The target was a gamma-glutamylcyclotransferase AIG2-like domain-containing protein from Methylophilus.

Target sequence: MSDLLFVYGTLRKGNHNAMARYLAENAEFITEGWFQGRMFHITYYPGVITSESDSDRVYGEIYRLHDPVTMLNVLDDYEECAQQHIQPAEYKRSYVSINAINGKRYDTVWIYLYQWSVEDKAQIKSGDFMQQRPLN

Starting minibinder: MDEKRFKLFKRIYKIIRHSLYDNGIKVSSEAFKLLQKYISEELMEKYEELTEEEENNPEKALEKSGLSLEKIKEVLEEIEKEEEEEEKN

Predicted starting complex, target first:
Amino acid sequence: MSDLLFVYGTLRKGNHNAMARYLAENAEFITEGWFQGRMFHITYYPGVITSESDSDRVYGEIYRLHDPVTMLNVLDDYEECAQQHIQPAEYKRSYVSINAINGKRYDTVWIYLYQWSVEDKAQIKSGDFMQQRPLN
Amino acid sequence: MDEKRFKLFKRIYKIIRHSLYDNGIKVSSEAFKLLQKYISEELMEKYEELTEEEENNPEKALEKSGLSLEKIKEVLEEIEKEEEEEEKN
């Protein structure tokens, strides 16, 4: 099981919710990076899917989890994709490859991918949730 | 429940769960199951009264359905009280 998690939305640095604090306190920030995907507005939180287009990037952060078994169970519950939640879940925890900003590639990194249709959702074309602004 | 209603319910439920997390409110797995049922019933009762905008905006639909944090705390207290009584019997 990988101990690496890529976060791209409300769990990134600069967010002040309880789960972002949990991550910051129990994991080591490794690097910023991106994967080949597209990002969408869902509600106050984003969702991402993979893409076959080289120009589609989702930016985020890789963390090394100090206790991945425990932490991923907590995160699965928070994201409502644990078995006690009504299925199908909005998100599914999956592996992806991440390209770090320094050029290093991480091939087995956990990510929460969006499972529902995004046809009626606005794309965040920058792929960067923390730089999302109406006039930018 | 059809797909559109199901999706709205799941998004409202997620908003409520995140609010409970942010307020430090711990909820047992069994209490979450009963809370899910309560939220589903309240939303479905109000669903036909939602505008198209409200159906596409879970935060507005949540407000229209009367599912405030204070109301959710009341429901959780009732659920946990019933669980304690069952354990004593």

All structures and verdicts on binding here were computed, not measured.

The first candidate combined Lys7Ile and Glu63Ser. Lys7, in the binder's first helix, lay against the target's Trp116, while Glu63, in the fifth, had no steady contact. With both introduced, predicted binding improved greatly, and this design became the incumbent. Ile7 still packed on Trp116, and Ser63 stayed clear. A hydrophobic side chain plausibly suited the indole ring better than lysine, though neither mutation was tested alone.

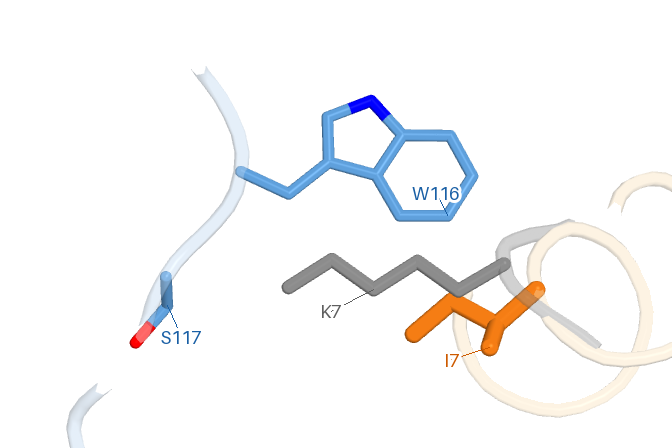
Lys7Ile beside the target's Trp116 and Ser117, with the old side chain gray, the new one orange and target residues blue. Each close-up shows one of several predicted models, with close polar atoms joined by dashes; the text follows the consensus of the predictions, so the two can differ.

Next came Arg17Lys, in the first helix. The arginine hydrogen-bonded to the target's backbone at Asp77 and Tyr78 and formed a salt bridge with Glu80. The mutation made predicted binding weaker. Lys17 paired with both Asp77 and Glu80 but lost the bond to Tyr78. Charge alone was apparently insufficient, and arginine's broader hydrogen-bonding group may have fitted better.

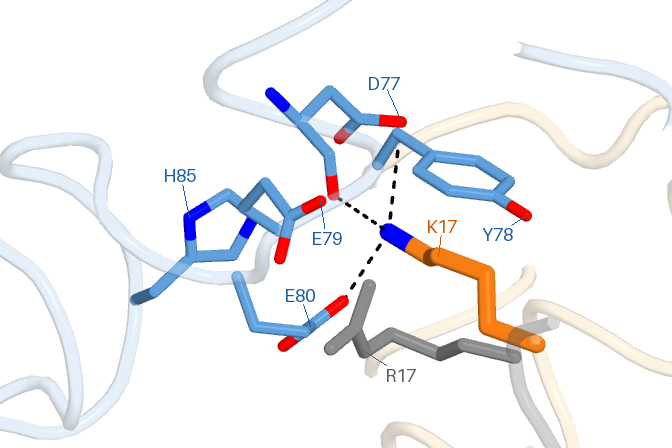
Arg17Lys with the target's Asp77, Tyr78, Glu80 and His85.

Glu55Lys reversed a charge in the fourth helix, where the glutamate had no lasting target contact. Under this mutation, computed binding was essentially unaffected, and the incumbent stayed. The lysine found no partner either, which probably explained the indifference.

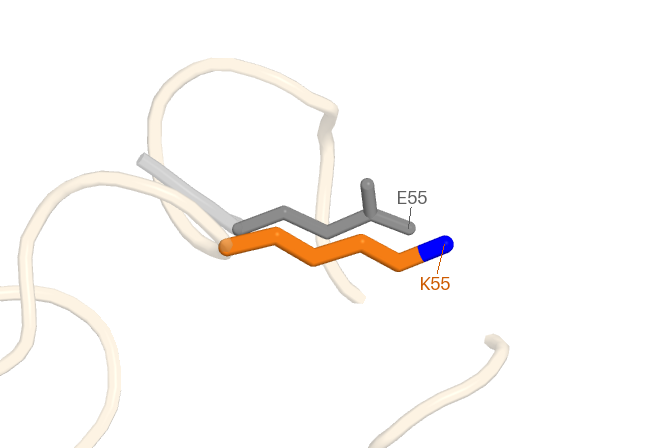
Glu55Lys, with no target residue near enough to draw.

Tyr13Leu replaced a first-helix ring that rested on the target's Glu80 and His85 and hydrogen-bonded to the latter. The variant was a better predicted binder than the incumbent and took its place. Leu13 only grazed Glu80 and Ile86, but the binder's Lys10, Arg11 and Lys14 gained packing on the target's Ile86, Trp116 and Glu79, respectively. The smaller side chain may have let its neighbors settle.

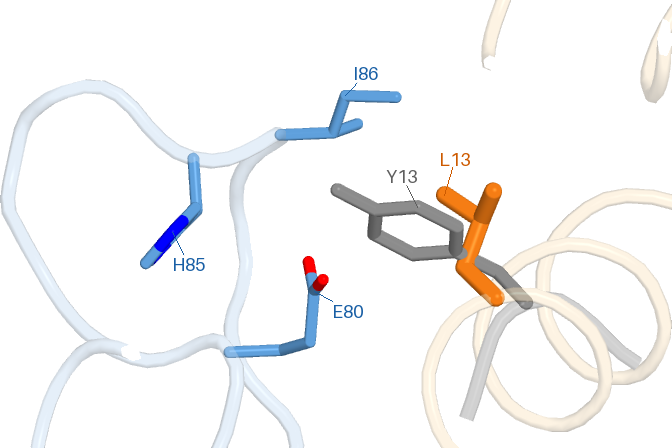
Tyr13Leu with the target's Glu80, His85 and Ile86.

Ile7Arg and Lys10Met came together. Ile7 packed on the target's Trp116. Lys10 lay against Ile86 and Trp116, made a salt bridge with Glu80, and hydrogen-bonded to the backbones of Glu80 and Ile86. When both were mutated, modelled binding went down sharply. The new residues kept the packing, but methionine could supply none of lysine's polar bonds. That loss, the return of a charge beside Trp116, or both could have been responsible.

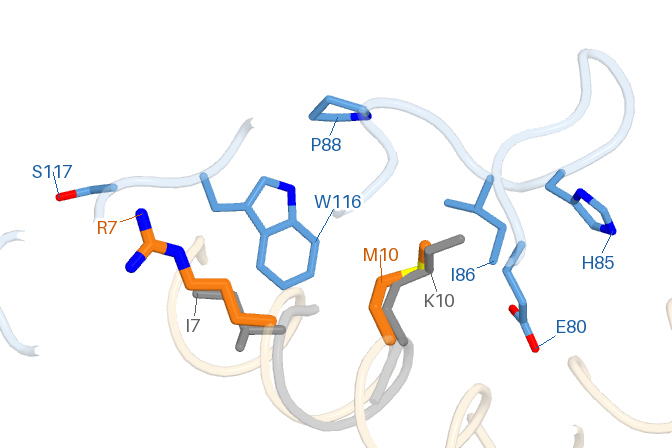
Ile7Arg and Lys10Met with the target's Glu80, Ile86 and Trp116.

Another candidate paired Phe6Leu with Ile7Thr. Phe6 sat on the target's loop residues Ile86 and Pro88, next to Ile7 on Trp116. With these introduced, predicted binding weakened greatly. Leu6 hardly reached Ile86, Thr7 still met Trp116, and the binder's Lys10 lost its salt bridge to Glu80. Reduced hydrophobic coverage was a likely cause, though the two mutations' shares were unclear.

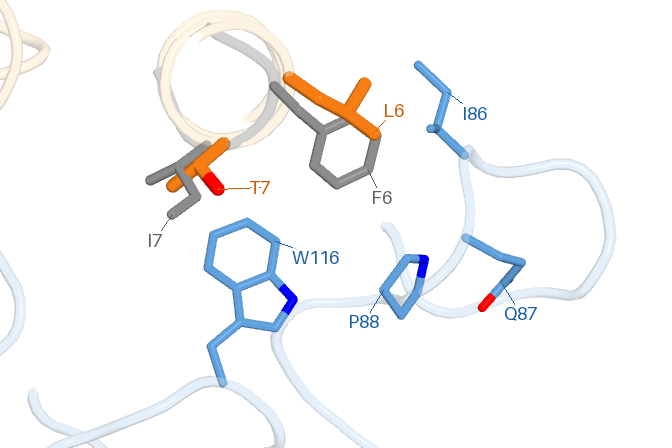
Phe6Leu and Ile7Thr with the target's Ile86, Pro88 and Trp116.

Phe9Tyr and Arg11Lys followed, both in the first helix. Phe9 leaned on the target's Ile86. Arg11 formed a salt bridge with Glu90, hydrogen-bonded to Tyr114 and packed on Trp116, close to the like charge of Lys121. The pair made computed binding much weaker. Tyr9 still touched Ile86, while Lys11 lost the links to Glu90 and Tyr114 and remained near Lys121. That uncompensated charge might have hurt, as might the added hydroxyl on Tyr9.

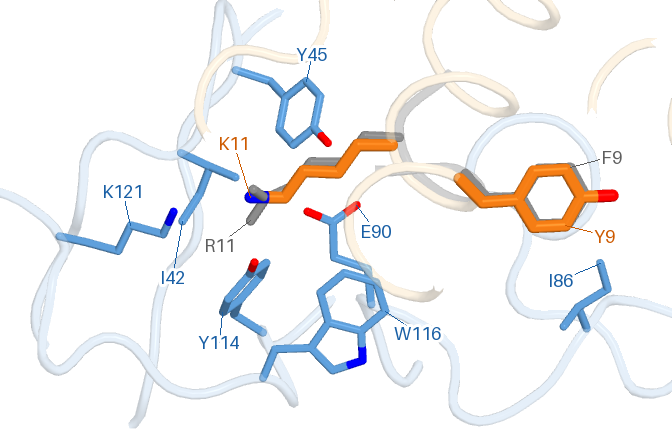
Phe9Tyr and Arg11Lys with the target's Ile86, Glu90, Tyr114, Trp116 and Lys121.

Phe6Ile changed only the ring covering the target's Ile86 and Pro88. Under it, predicted binding was far worse. The binder could not be placed with confidence, so no new contacts could be read. Isoleucine is also hydrophobic, which suggested that phenylalanine's reach and flat face mattered.

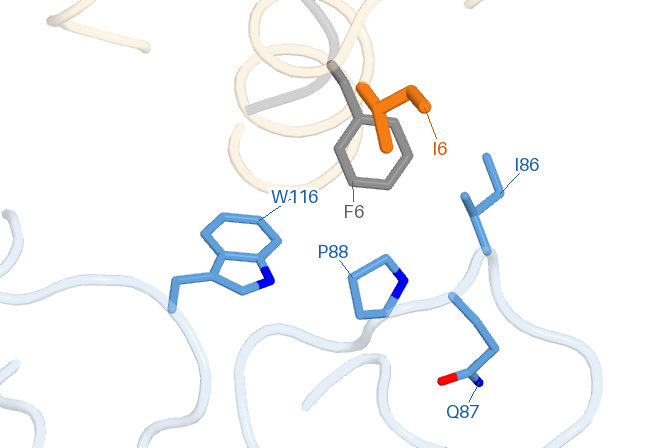
Phe6Ile with the target's Ile86, Gln87, Pro88 and Trp116.

Lys14Glu and His18Tyr altered successive turns of the first helix. Lys14 packed on the target's Tyr45 and made salt bridges with Glu79 and Glu90. His18 hydrogen-bonded to Tyr44 and to the backbone of Tyr78, against which it also rested. This variant was a far worse predicted binder than the incumbent, with no reliable docking arrangement. Glu14 would presumably have been repelled by the target's glutamates, and Tyr18 may have been too bulky.

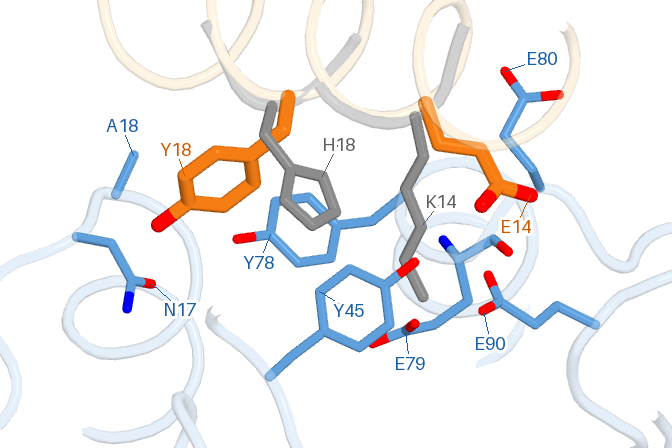
Lys14Glu and His18Tyr laid onto the incumbent's pose, with the target's Tyr45, Tyr78, Glu79 and Glu90.

Phe6Val and Phe9Leu replaced both rings that met the target's Ile86, the first of which also touched Pro88. With the two changes made, modelled binding dropped steeply. Again the binder's placement was uncertain. The smaller aliphatic side chains probably could not cover the loop as the rings had.

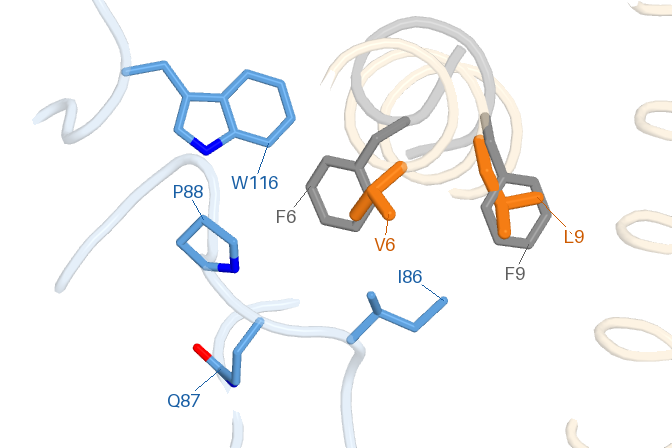
Phe6Val and Phe9Leu with the target's Ile86, Pro88 and Trp116.

Glu52Gln neutralized a fourth-helix residue with no steady target contact. When it was introduced, predicted binding stayed about the same, and the incumbent was kept. Gln52 also stayed off the target, so the charge seemed to matter little there.

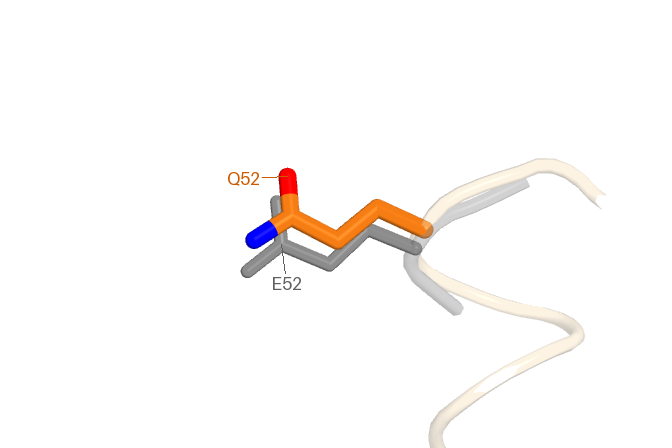
Glu52Gln, with no target residue close enough to show.

Phe9Ile exchanged just one of the rings on the target's Ile86. It made computed binding much weaker. Ile9 merely brushed Ile86, and the binder's Arg11 and Ile15 lost their packing on Trp116 and Tyr44, respectively. The ring may have helped seat the whole helix.

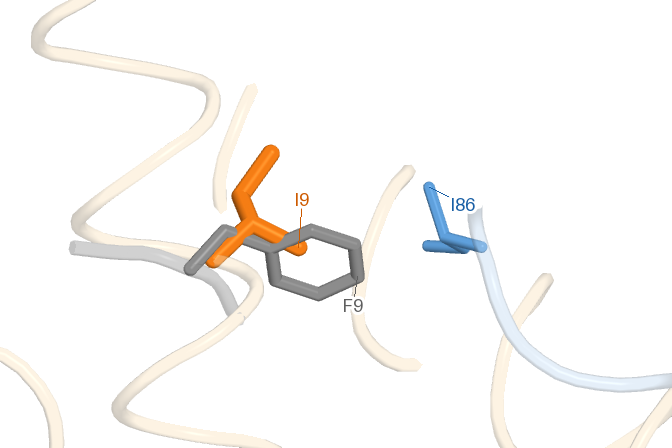
Phe9Ile beside the target's Ile86.

Lys10Ile arrived with Glu59Met. Lys10 bonded to the target's Glu80 and Ile86 and packed on Trp116, while Glu59, in the fifth helix, only skimmed Tyr44. Under the pair, predicted binding was far worse. Ile10 kept the packing but none of the polar bonds, and Met59 made no steady contact. The echo of Lys10Met pointed to lysine's charged tip, although neither replacement was tried alone.

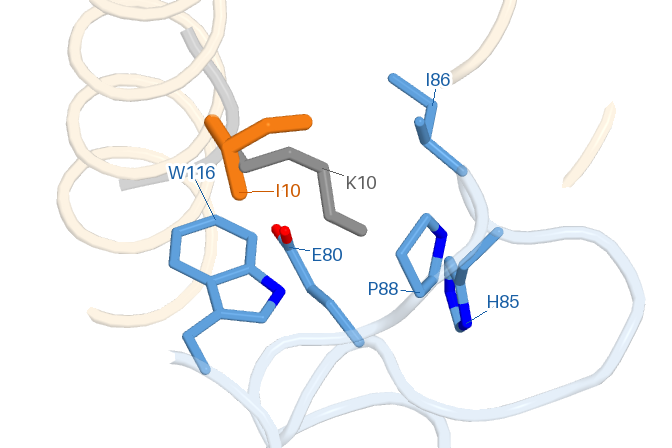
Lys10Ile with the target's Glu80, Ile86, Pro88 and Trp116.

Arg11Gln removed the charge that paired with the target's Glu90 near Lys121, in a side chain that also met Tyr114 and Trp116. The variant was predicted to bind about as well as the incumbent, which remained. Gln11 hydrogen-bonded to Glu90 and packed on Trp116. Relief from repulsion by Lys121 may have offset the lost salt bridge and Tyr114 bond, a benefit the earlier Lys11 lacked.

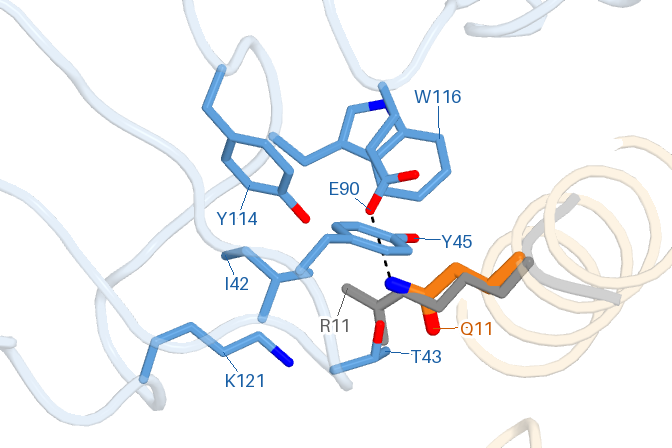
Arg11Gln with the target's Glu90, Tyr114, Trp116 and Lys121.

His18Thr shortened the residue linking the target's Tyr44 and Tyr78. With this mutation, modelled binding fell sharply. Thr18 scarcely reached either tyrosine, and the binder's Lys14 lost its salt bridge to Glu90. Threonine was probably too short to reproduce histidine's hydrogen bonds and packing.

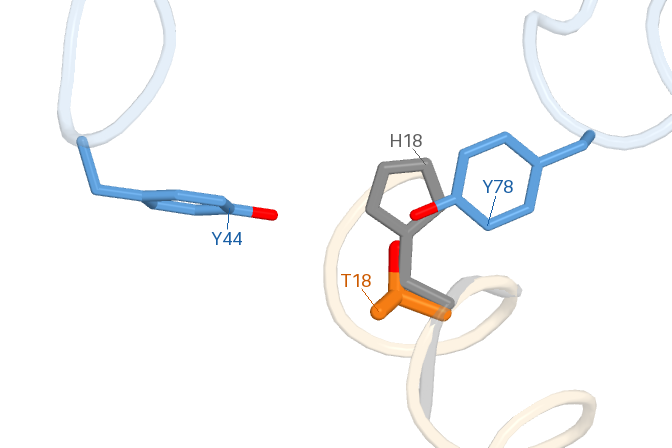
His18Thr with the target's Tyr44 and Tyr78.

Leu43Ser changed a residue in the binder's third helix that had no lasting target contact. Once it was introduced, predicted binding improved, making this the incumbent. Ser43 made no contact either, but the binder's Glu55 now packed on the target's Thr43, Asn56 hydrogen-bonded to His41, and Pro58 moved from Thr43 to Tyr44. The binder's helices may have shifted, though the contacts did not show how.

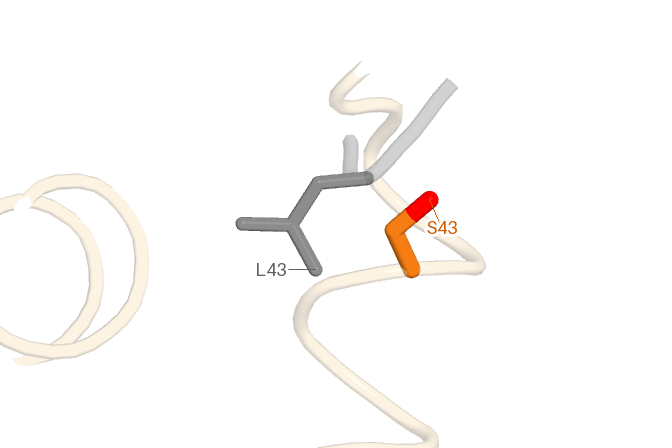
Leu43Ser, with no target residue within drawing range.

That design was the overall best. It carried Lys7Ile, Tyr13Leu, Leu43Ser and Glu63Ser, had a confidently modelled interface, and was predicted to bind far better than the start.

Final sequence: MDEKRFILFKRILKIIRHSLYDNGIKVSSEAFKLLQKYISEESMEKYEELTEEEENNPEKALSKSGLSLEKIKEVLEEIEKEEEEEEKN

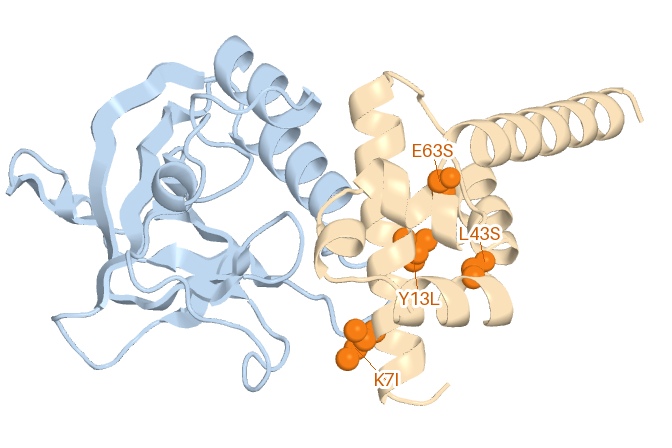
The final complex, with the target pale blue, the binder pale orange and the side chains changed from the start as orange spheres.

The predictions favored an interface carried by the binder's first helix. Its hydrophobic end did best with phenylalanines at 6 and 9 over the target's Ile86 loop, and probably with isoleucine at 7 on Trp116. Lys10, Lys14 and Arg17 complemented the target's acidic Asp77, Glu79, Glu80 and Glu90, while His18 spanned Tyr44 and Tyr78. Tyr21 and Asp22, never varied, extended the contact to the target's Met19 and Ala18. Position 11 accepted arginine or glutamine, position 13 preferred leucine to tyrosine, and serine at 43 helped from outside the interface.

The clearest things to avoid, by these predictions, were aliphatic replacements for either phenylalanine, threonine at 18 and, less severely, lysine at 17. Evidence from paired mutations also argued against a nonpolar residue at 10 or an acid at 14.